Antibody Fv design against a bacterial 4-carboxymuconolactone decarboxylase

This site on 4-carboxymuconolactone decarboxylase poses a problem of mixed chemistry. Acidic and basic side chains lie close together along its helices and loops, interspersed with glycines, alanines and a few larger hydrophobic residues. A binder must cover this uneven surface while accommodating both kinds of charge and the polar backbone between them.

Target sequence: MTVKQTAGRDNLGKLAPQFAALNDDVLFGEVWARESTLSLHDRSMITIACLMTSGDFPQLKAHFKMGKDHGISKDEAVEIVTHLAFYAGWPKAWSAMALIKEVYGE

Starting Fv: VH: EVQLVESGGGLVKPGGSLKLSCTASGFTFKEHHMSWVRQTPEKRLEWVAFINTGGTKTYYPDTVKGRFTISRDNAENTLYLQMSSLKSEDTAIYYCARIRRMAYDYWGLGTTLTVSS VL: DIQMTQSPSSLSASLGGRVTITCKASQDIHNALAWYQHKPGKGPRLLIHYANKLQPGIPSRFSGSGSGRDYSFSISNLEPEDVATYYCLQDLYDYSFGAGTKLELK

All structures and outcomes described here are computed predictions, and none has been measured. Binder residues carry H: for the heavy chain or L: for the light chain, while target residues have no prefix. Numbering is sequential along each chain and follows no antibody scheme. Each design is made from, and compared with, the best one so far, called the template.

Design 1. The replacement is H:Thr53 to Lys in CDR-H2, where threonine rests against Ala33 and hydrogen bonds to its backbone. In models of the complex, the variant binds far less favorably than the template. No reliable pose emerges, so its contacts are unknown. A long, charged side chain may be hard to accommodate so near the target backbone and Arg34.

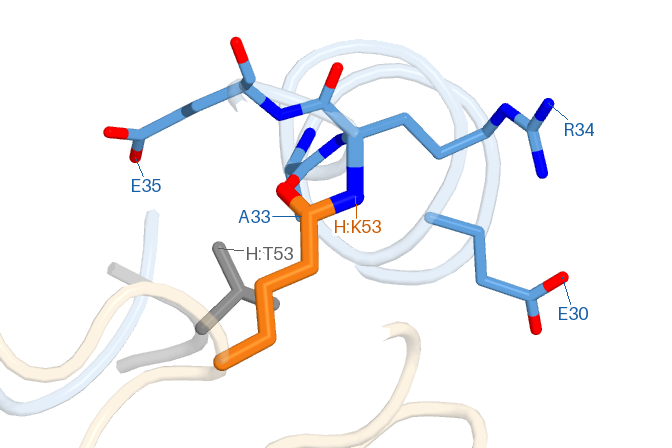
H:Thr53 to Lys near Glu30, Ala33, Arg34 and Glu35, with the old side chain gray, the new one orange and target residues blue. Each close-up shows one of several predicted models, with close polar atoms joined by dashes; the discussion ignores those that don't recur across predictions.

Design 2. H:Arg101 to Trp alters a CDR-H3 residue that lies against Val26 and hydrogen bonds through its backbone to Glu30. With tryptophan in place, the binder is predicted to bind worse. The backbone bond survives, and the new residue adds packing and another hydrogen bond with Glu30. However, the Val26 contact goes, as does that of framework H:Trp47 with Val3. A flexible cation probably suits this acidic helix better than a rigid ring.

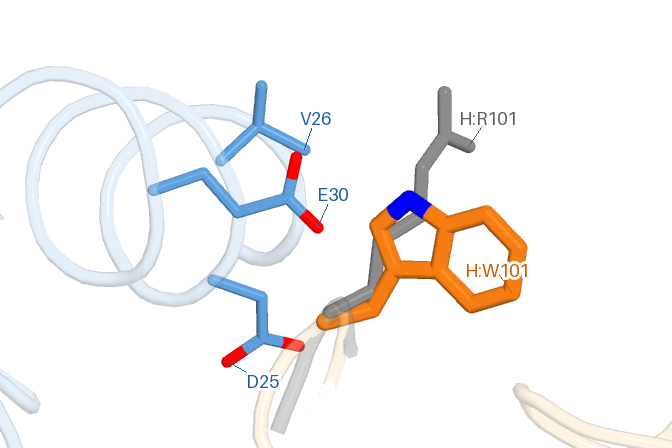
H:Arg101 to Trp, shown with Asp25, Val26 and Glu30.

Design 3. H:Thr56 to Gly removes a CDR-H2 side chain that only grazes Glu35. Modelled binding is essentially unchanged, and the template is kept. Glycine makes no lasting contact with the target, which suggests that the threonine contributes little.

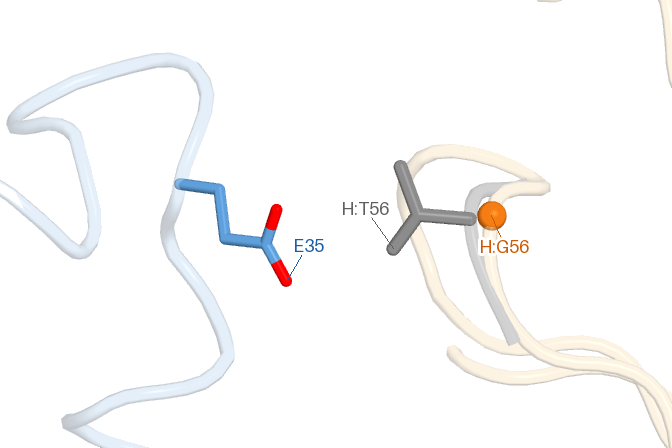
H:Thr56 to Gly beside Glu35.

Design 4. L:His30 to Tyr is paired with L:Asp94 to Ser. The CDR-L1 histidine touches Arg9 and Gly13 and hydrogen bonds to the Gly13 backbone, while the CDR-L3 aspartate only brushes Met1 and Val3. The pair appears to boost binding in the models, and this design becomes the template. Tyrosine gives up the hydrogen bond but covers Lys14 as well as Arg9 and Gly13. Serine remains marginal, and L:Asp91 now sits near the like-charged Asp25. A broader ring may suit the flat glycine patch and its long-chained neighbors, although the two replacements cannot be credited separately.

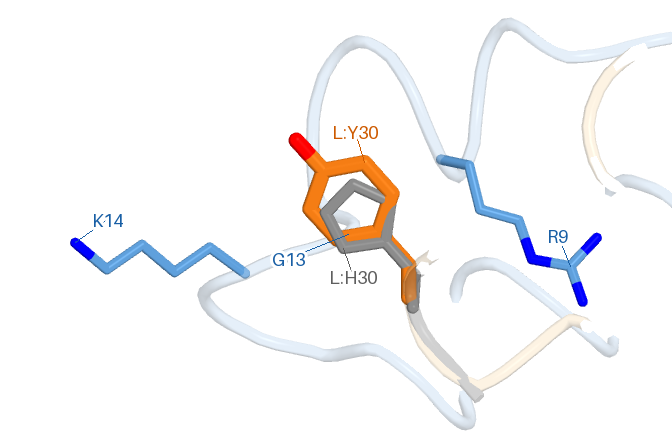
L:His30 to Tyr, shown with Arg9, Gly13 and Lys14.

Design 5. L:Leu92 to Ile and L:Tyr93 to Lys change adjacent CDR-L3 positions. The leucine leans on Arg9. The tyrosine contacts Thr6, hydrogen bonds to Asp10 and pairs backbone to backbone with Val3. Predicted affinity stays about level, so neither replacement is retained. Isoleucine still meets Arg9, and lysine keeps the Thr6 contact and the backbone pairing, though the Asp10 bond is gone. That bond seems dispensable in this combination, perhaps because a positive charge near Asp10 compensates.

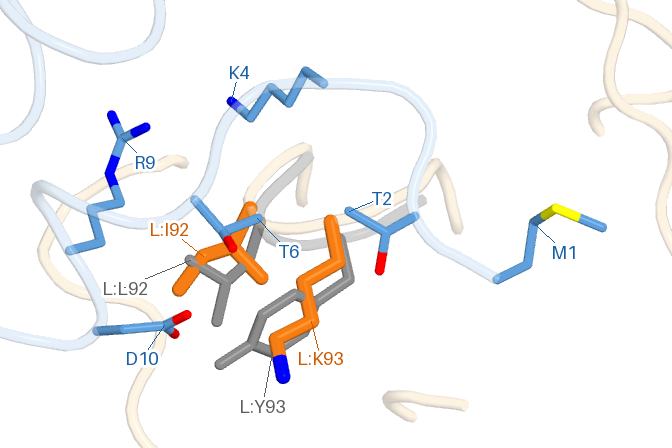
L:Tyr93 to Lys and L:Leu92 to Ile, shown with Met1, Thr2, Lys4, Thr6, Arg9 and Asp10.

Design 6. H:Met102 to Arg is combined with L:Tyr93 to Val. The CDR-H3 methionine nestles against Lys4, Asp25 and Gly29, and the tyrosine engages Val3, Thr6 and Asp10. The modelled variant binds far less favorably than the template and finds no dependable pose. Arginine may crowd the methionine's space and repel Lys4, while a short, branched valine may fail to reach Thr6. Either could be responsible.

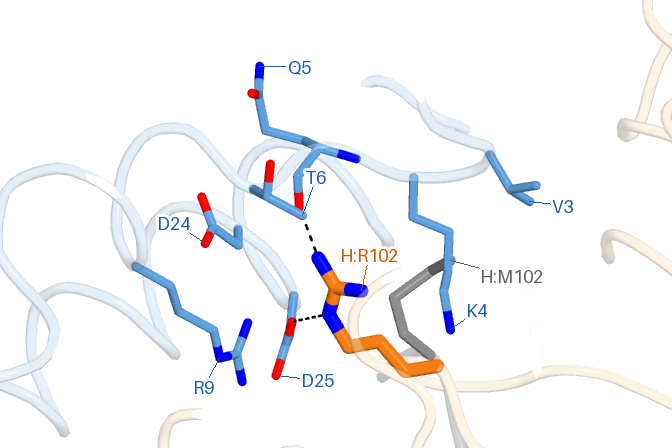
H:Met102 to Arg among Val3, Lys4, Gln5, Thr6, Arg9, Asp24 and Asp25.

Design 7. H:Glu31 to Asn changes a CDR-H1 residue that lies along Arg34. Their salt bridge, present in the starting design, is not seen in the current template. With asparagine, the binder is expected to bind better, and it becomes the template. The Arg34 contact remains, while H:Arg100 loses a salt bridge with Glu30, so the contacts do not explain the gain. Possibly a neutral amide preserves the packing without bringing negative charge toward Glu30 and Glu35.

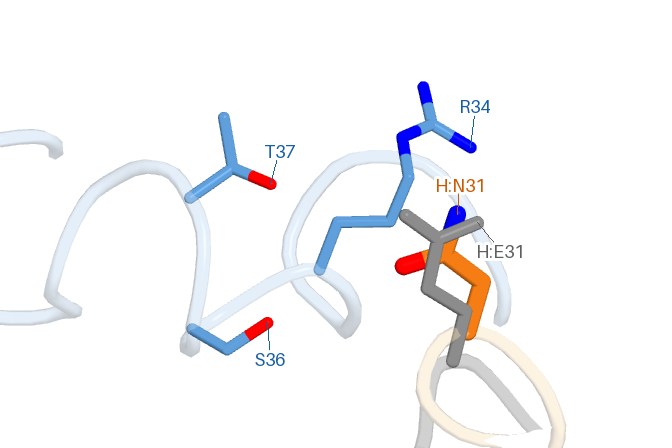
H:Glu31 to Asn, shown with Arg34, Ser36 and Thr37.

Design 8. H:Tyr59 to Lys replaces a CDR-H2 ring that covers Met1 and Val3. Computed binding is severely impaired, and the complex has no trustworthy pose. These hydrophobic residues at the target's N-terminus probably need a broad nonpolar partner, which a slender, charged lysine cannot supply.

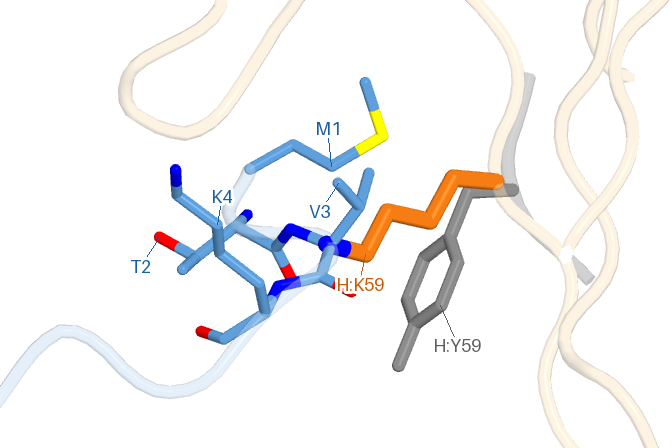
H:Tyr59 to Lys, laid onto the earlier design's pose beside Met1, Thr2, Val3 and Lys4.

Design 9. H:Arg100 to Tyr accompanies L:Leu92 to Thr. The CDR-H3 arginine has only a glancing contact with Glu30, and the leucine rests on Arg9. Together the replacements are predicted to compromise binding. Tyrosine and the neighboring H:Arg101 now both press against Glu30, but threonine merely skims Lys4, Thr6 and Arg9. The cost could come from thinner packing on Arg9, from losing a positive charge near Glu30, or from both.

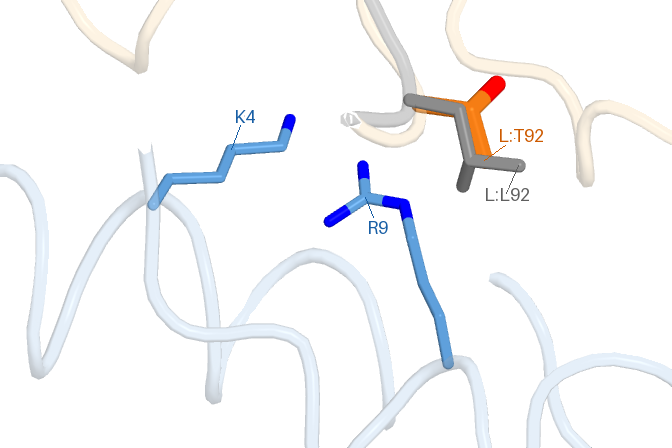
L:Leu92 to Thr, shown with Lys4 and Arg9.

Design 10. L:Tyr95 to Ser shortens a CDR-L3 residue that sits against Val3 in the template. Predicted affinity sinks far below the template's, and no pose can be assigned with confidence. The ring likely forms part of an aromatic wall around Val3, together with H:Trp47, H:Phe50 and H:Tyr59. Serine would leave a gap there.

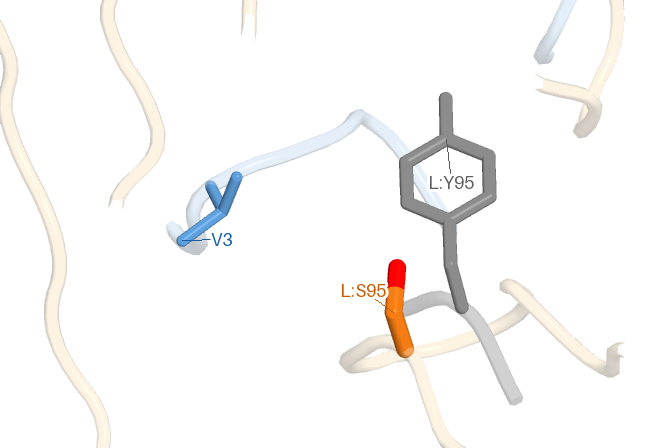
L:Tyr95 to Ser beside Val3.

Design 11. H:Asn31 to Ser trims the residue in contact with Arg34. In the modelled complex, this variant binds less favorably than the template. Serine scarcely reaches the arginine. Taken with design 7, this suggests that the position benefits from a neutral side chain only if it is long enough to maintain the contact.

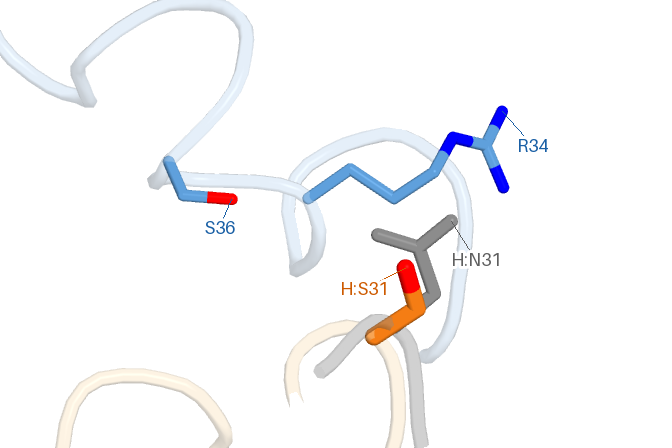
H:Asn31 to Ser, shown with Arg34 and Ser36.

Design 12. H:Thr53 to Tyr puts a ring where threonine touches Ala33 and bonds to its backbone. The binder is predicted to bind worse. Tyrosine hydrogen bonds to the backbone of Ala33, Arg34 and Glu35 and lies against Ala33 and Arg34. H:Lys57 gains a salt bridge with Glu35, and L:Tyr50 in CDR-L2 gains a hydrogen bond to Asp25. Meanwhile H:Asn31 leaves Arg34, H:Phe50 leaves Val3, and L:Tyr50 loses its bond to the Pro17 backbone. The bulky ring seems to win local contacts by shifting the whole interface.

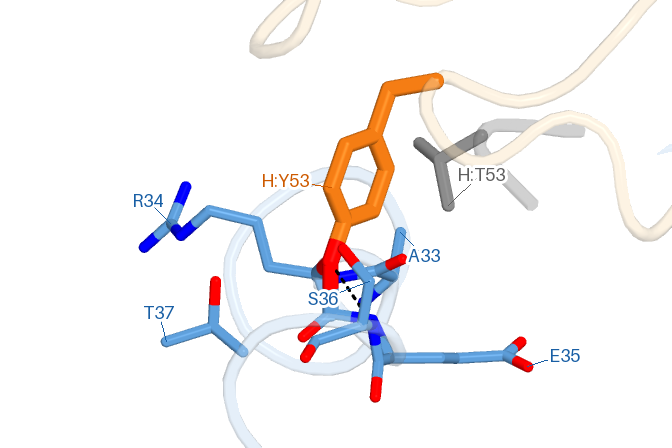
H:Thr53 to Tyr, shown with Ala33, Arg34, Glu35, Ser36 and Thr37.

Design 13. H:Tyr59 to Phe comes with L:Tyr93 to Leu. The first tyrosine covers Met1 and Val3, and the second engages Val3, Thr6 and Asp10. Carrying both replacements, the binder is impaired in predicted binding. Phenylalanine keeps the same partners. Leucine retains the backbone pairing with Val3 and touches Thr2, but loses Thr6 and Asp10. Since lysine kept Thr6 in design 5, reach and a polar tip may matter at L:93, though a cost from the missing H:59 hydroxyl cannot be excluded.

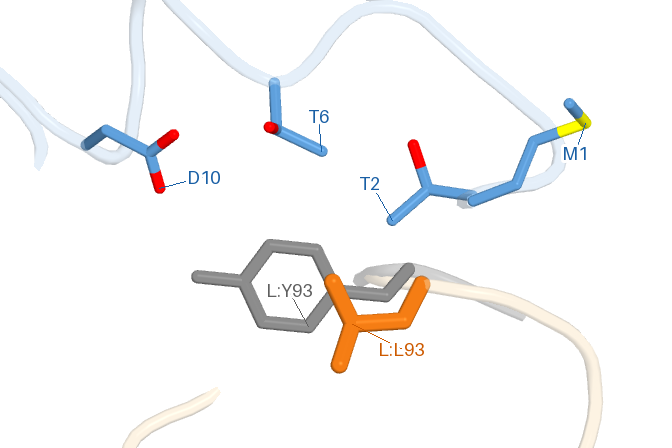
L:Tyr93 to Leu, shown with Met1, Thr2, Thr6 and Asp10.

Design 14. H:Gly54 to Val adds a side chain at a CDR-H2 position with no persistent target contact. The replacement appears to strengthen computed binding, and this design becomes the template. Valine settles against Glu35. It probably fills unused space, since even a charged residue such as glutamate offers methylene groups for nonpolar contact.

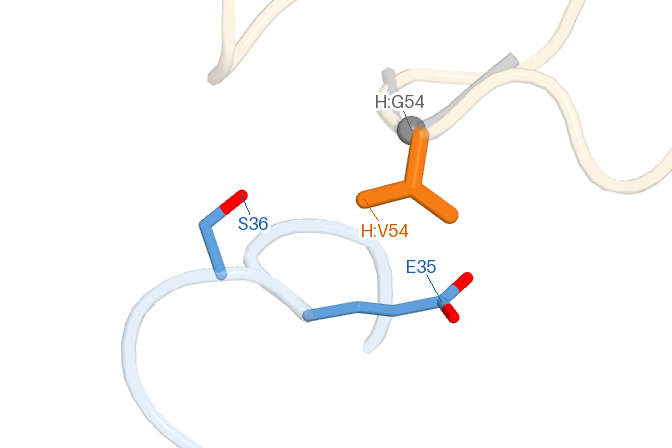
H:Gly54 to Val, shown with Glu35 and Ser36.

Design 15. L:Tyr30 to Asp exchanges the ring spanning Arg9, Gly13 and Lys14 for a short acid. Predicted affinity falls far below that of the template. Aspartate touches only Gly13, and L:Tyr95 loses Val3, although L:Asp28 gains a salt bridge with Lys14. Both histidine and tyrosine reach Arg9, so this patch seems to reward coverage by a ring more than a complementary charge.

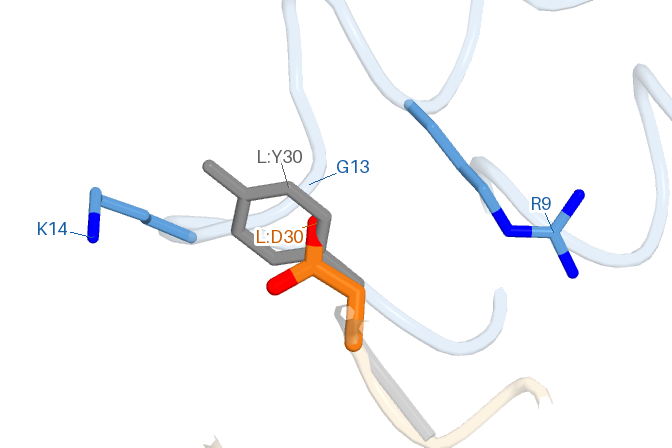
L:Tyr30 to Asp, shown with Arg9, Gly13 and Lys14.

Design 16. H:Thr53 to Ile keeps the branched shape of the residue that touches and hydrogen bonds to Ala33, but removes its hydroxyl. The modelled variant binds less favorably than the template. Isoleucine still contacts Ala33, without the bond. Across the interface, L:Tyr50 moves onto Asp25, giving up its bonds to the Pro17 and Gln18 backbone and its packing on Gln18. Considering lysine and tyrosine as well, H:53 seems to need both small size and a hydrogen bonding group.

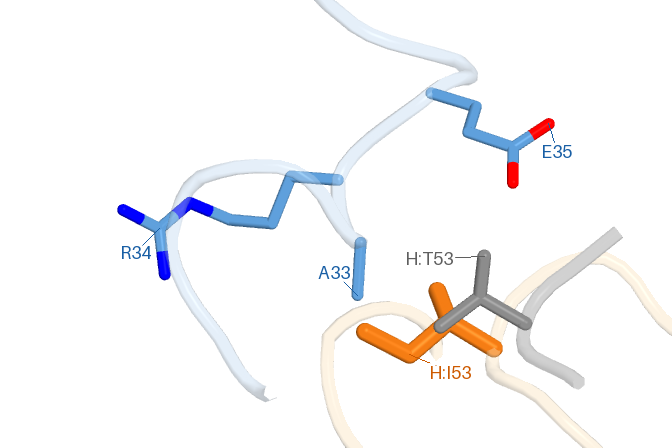
H:Thr53 to Ile, shown with Ala33, Arg34 and Glu35.

Design 17. H:Met102 to Ser is made together with L:Ser94 to Pro. The methionine contacts Lys4, Asp25 and Gly29, while the serine lightly brushes Met1 and Val3. Predicted binding is far worse. The new serine hydrogen bonds to Lys4 and still touches Lys4 and Asp25, but no longer reaches Gly29. Proline fits against Met1 and Val3, and H:Tyr59 picks up Thr2. L:Asp91 also moves away from Asp25. However, H:His33 loses its bond to the Gly29 backbone, and L:Tyr93 loses its backbone pairing with Val3. A cavity left by methionine or a loop distorted by proline could account for the result.

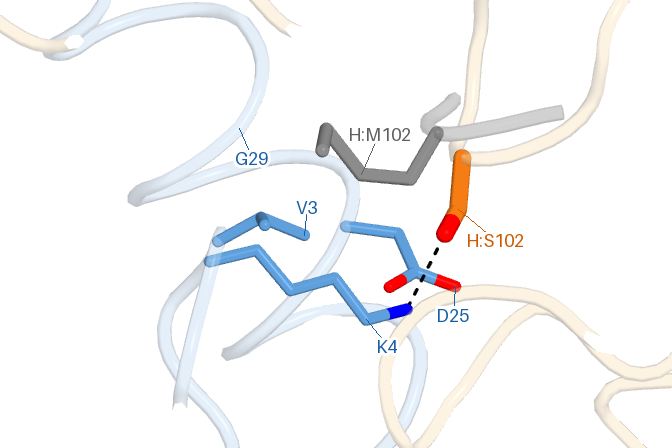
H:Met102 to Ser, shown with Val3, Lys4, Asp25 and Gly29.

The best design overall is design 14, which carries H:Glu31 to Asn, H:Gly54 to Val, L:His30 to Tyr and L:Asp94 to Ser. It is predicted to bind far better than the starting Fv, and its interface is modelled with confidence.

Final Fv: VH: EVQLVESGGGLVKPGGSLKLSCTASGFTFKNHHMSWVRQTPEKRLEWVAFINTVGTKTYYPDTVKGRFTISRDNAENTLYLQMSSLKSEDTAIYYCARIRRMAYDYWGLGTTLTVSS VL: DIQMTQSPSSLSASLGGRVTITCKASQDIYNALAWYQHKPGKGPRLLIHYANKLQPGIPSRFSGSGSGRDYSFSISNLEPEDVATYYCLQDLYSYSFGAGTKLELK

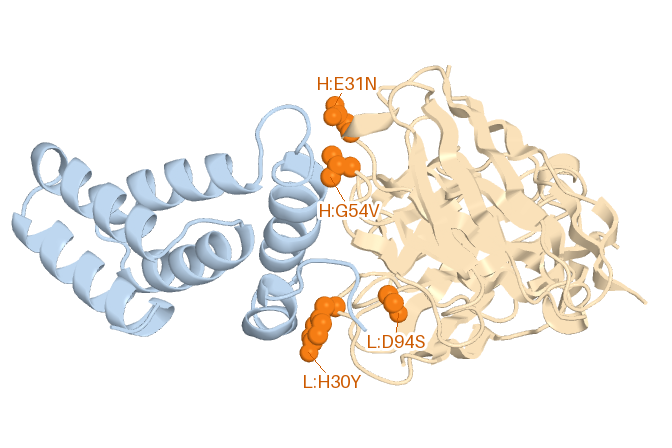
The whole final complex, with the target pale blue, the binder pale orange and side chains that differ from the start as orange spheres.

The predictions favor an aromatic enclosure for Met1 and Val3, built from H:Trp47, H:Phe50, H:Tyr59 and L:Tyr95, and another ring at L:30 across Arg9, Gly13 and Lys14. On the Ala33 to Ser36 loop, they favor a small hydroxyl side chain at H:53, a neutral amide at H:31 and a compact hydrophobe at H:54. Arginine at H:101 suits Val26 and Glu30. Evidence from paired replacements is less certain, but points to methionine at H:102, leucine or isoleucine at L:92, and a long residue with a polar tip at L:93. Hydrogen bonds to the target backbone from H:His33, L:Tyr50, L:Asp91 and L:Tyr93 complete the modelled interface.

The predictions disfavor trading the rings at H:59, L:30 or L:95 for charged or small polar residues, and adding bulk at H:53 or H:101. An opposite charge nearby is not enough to justify a replacement, and neither are new local contacts that displace established ones elsewhere.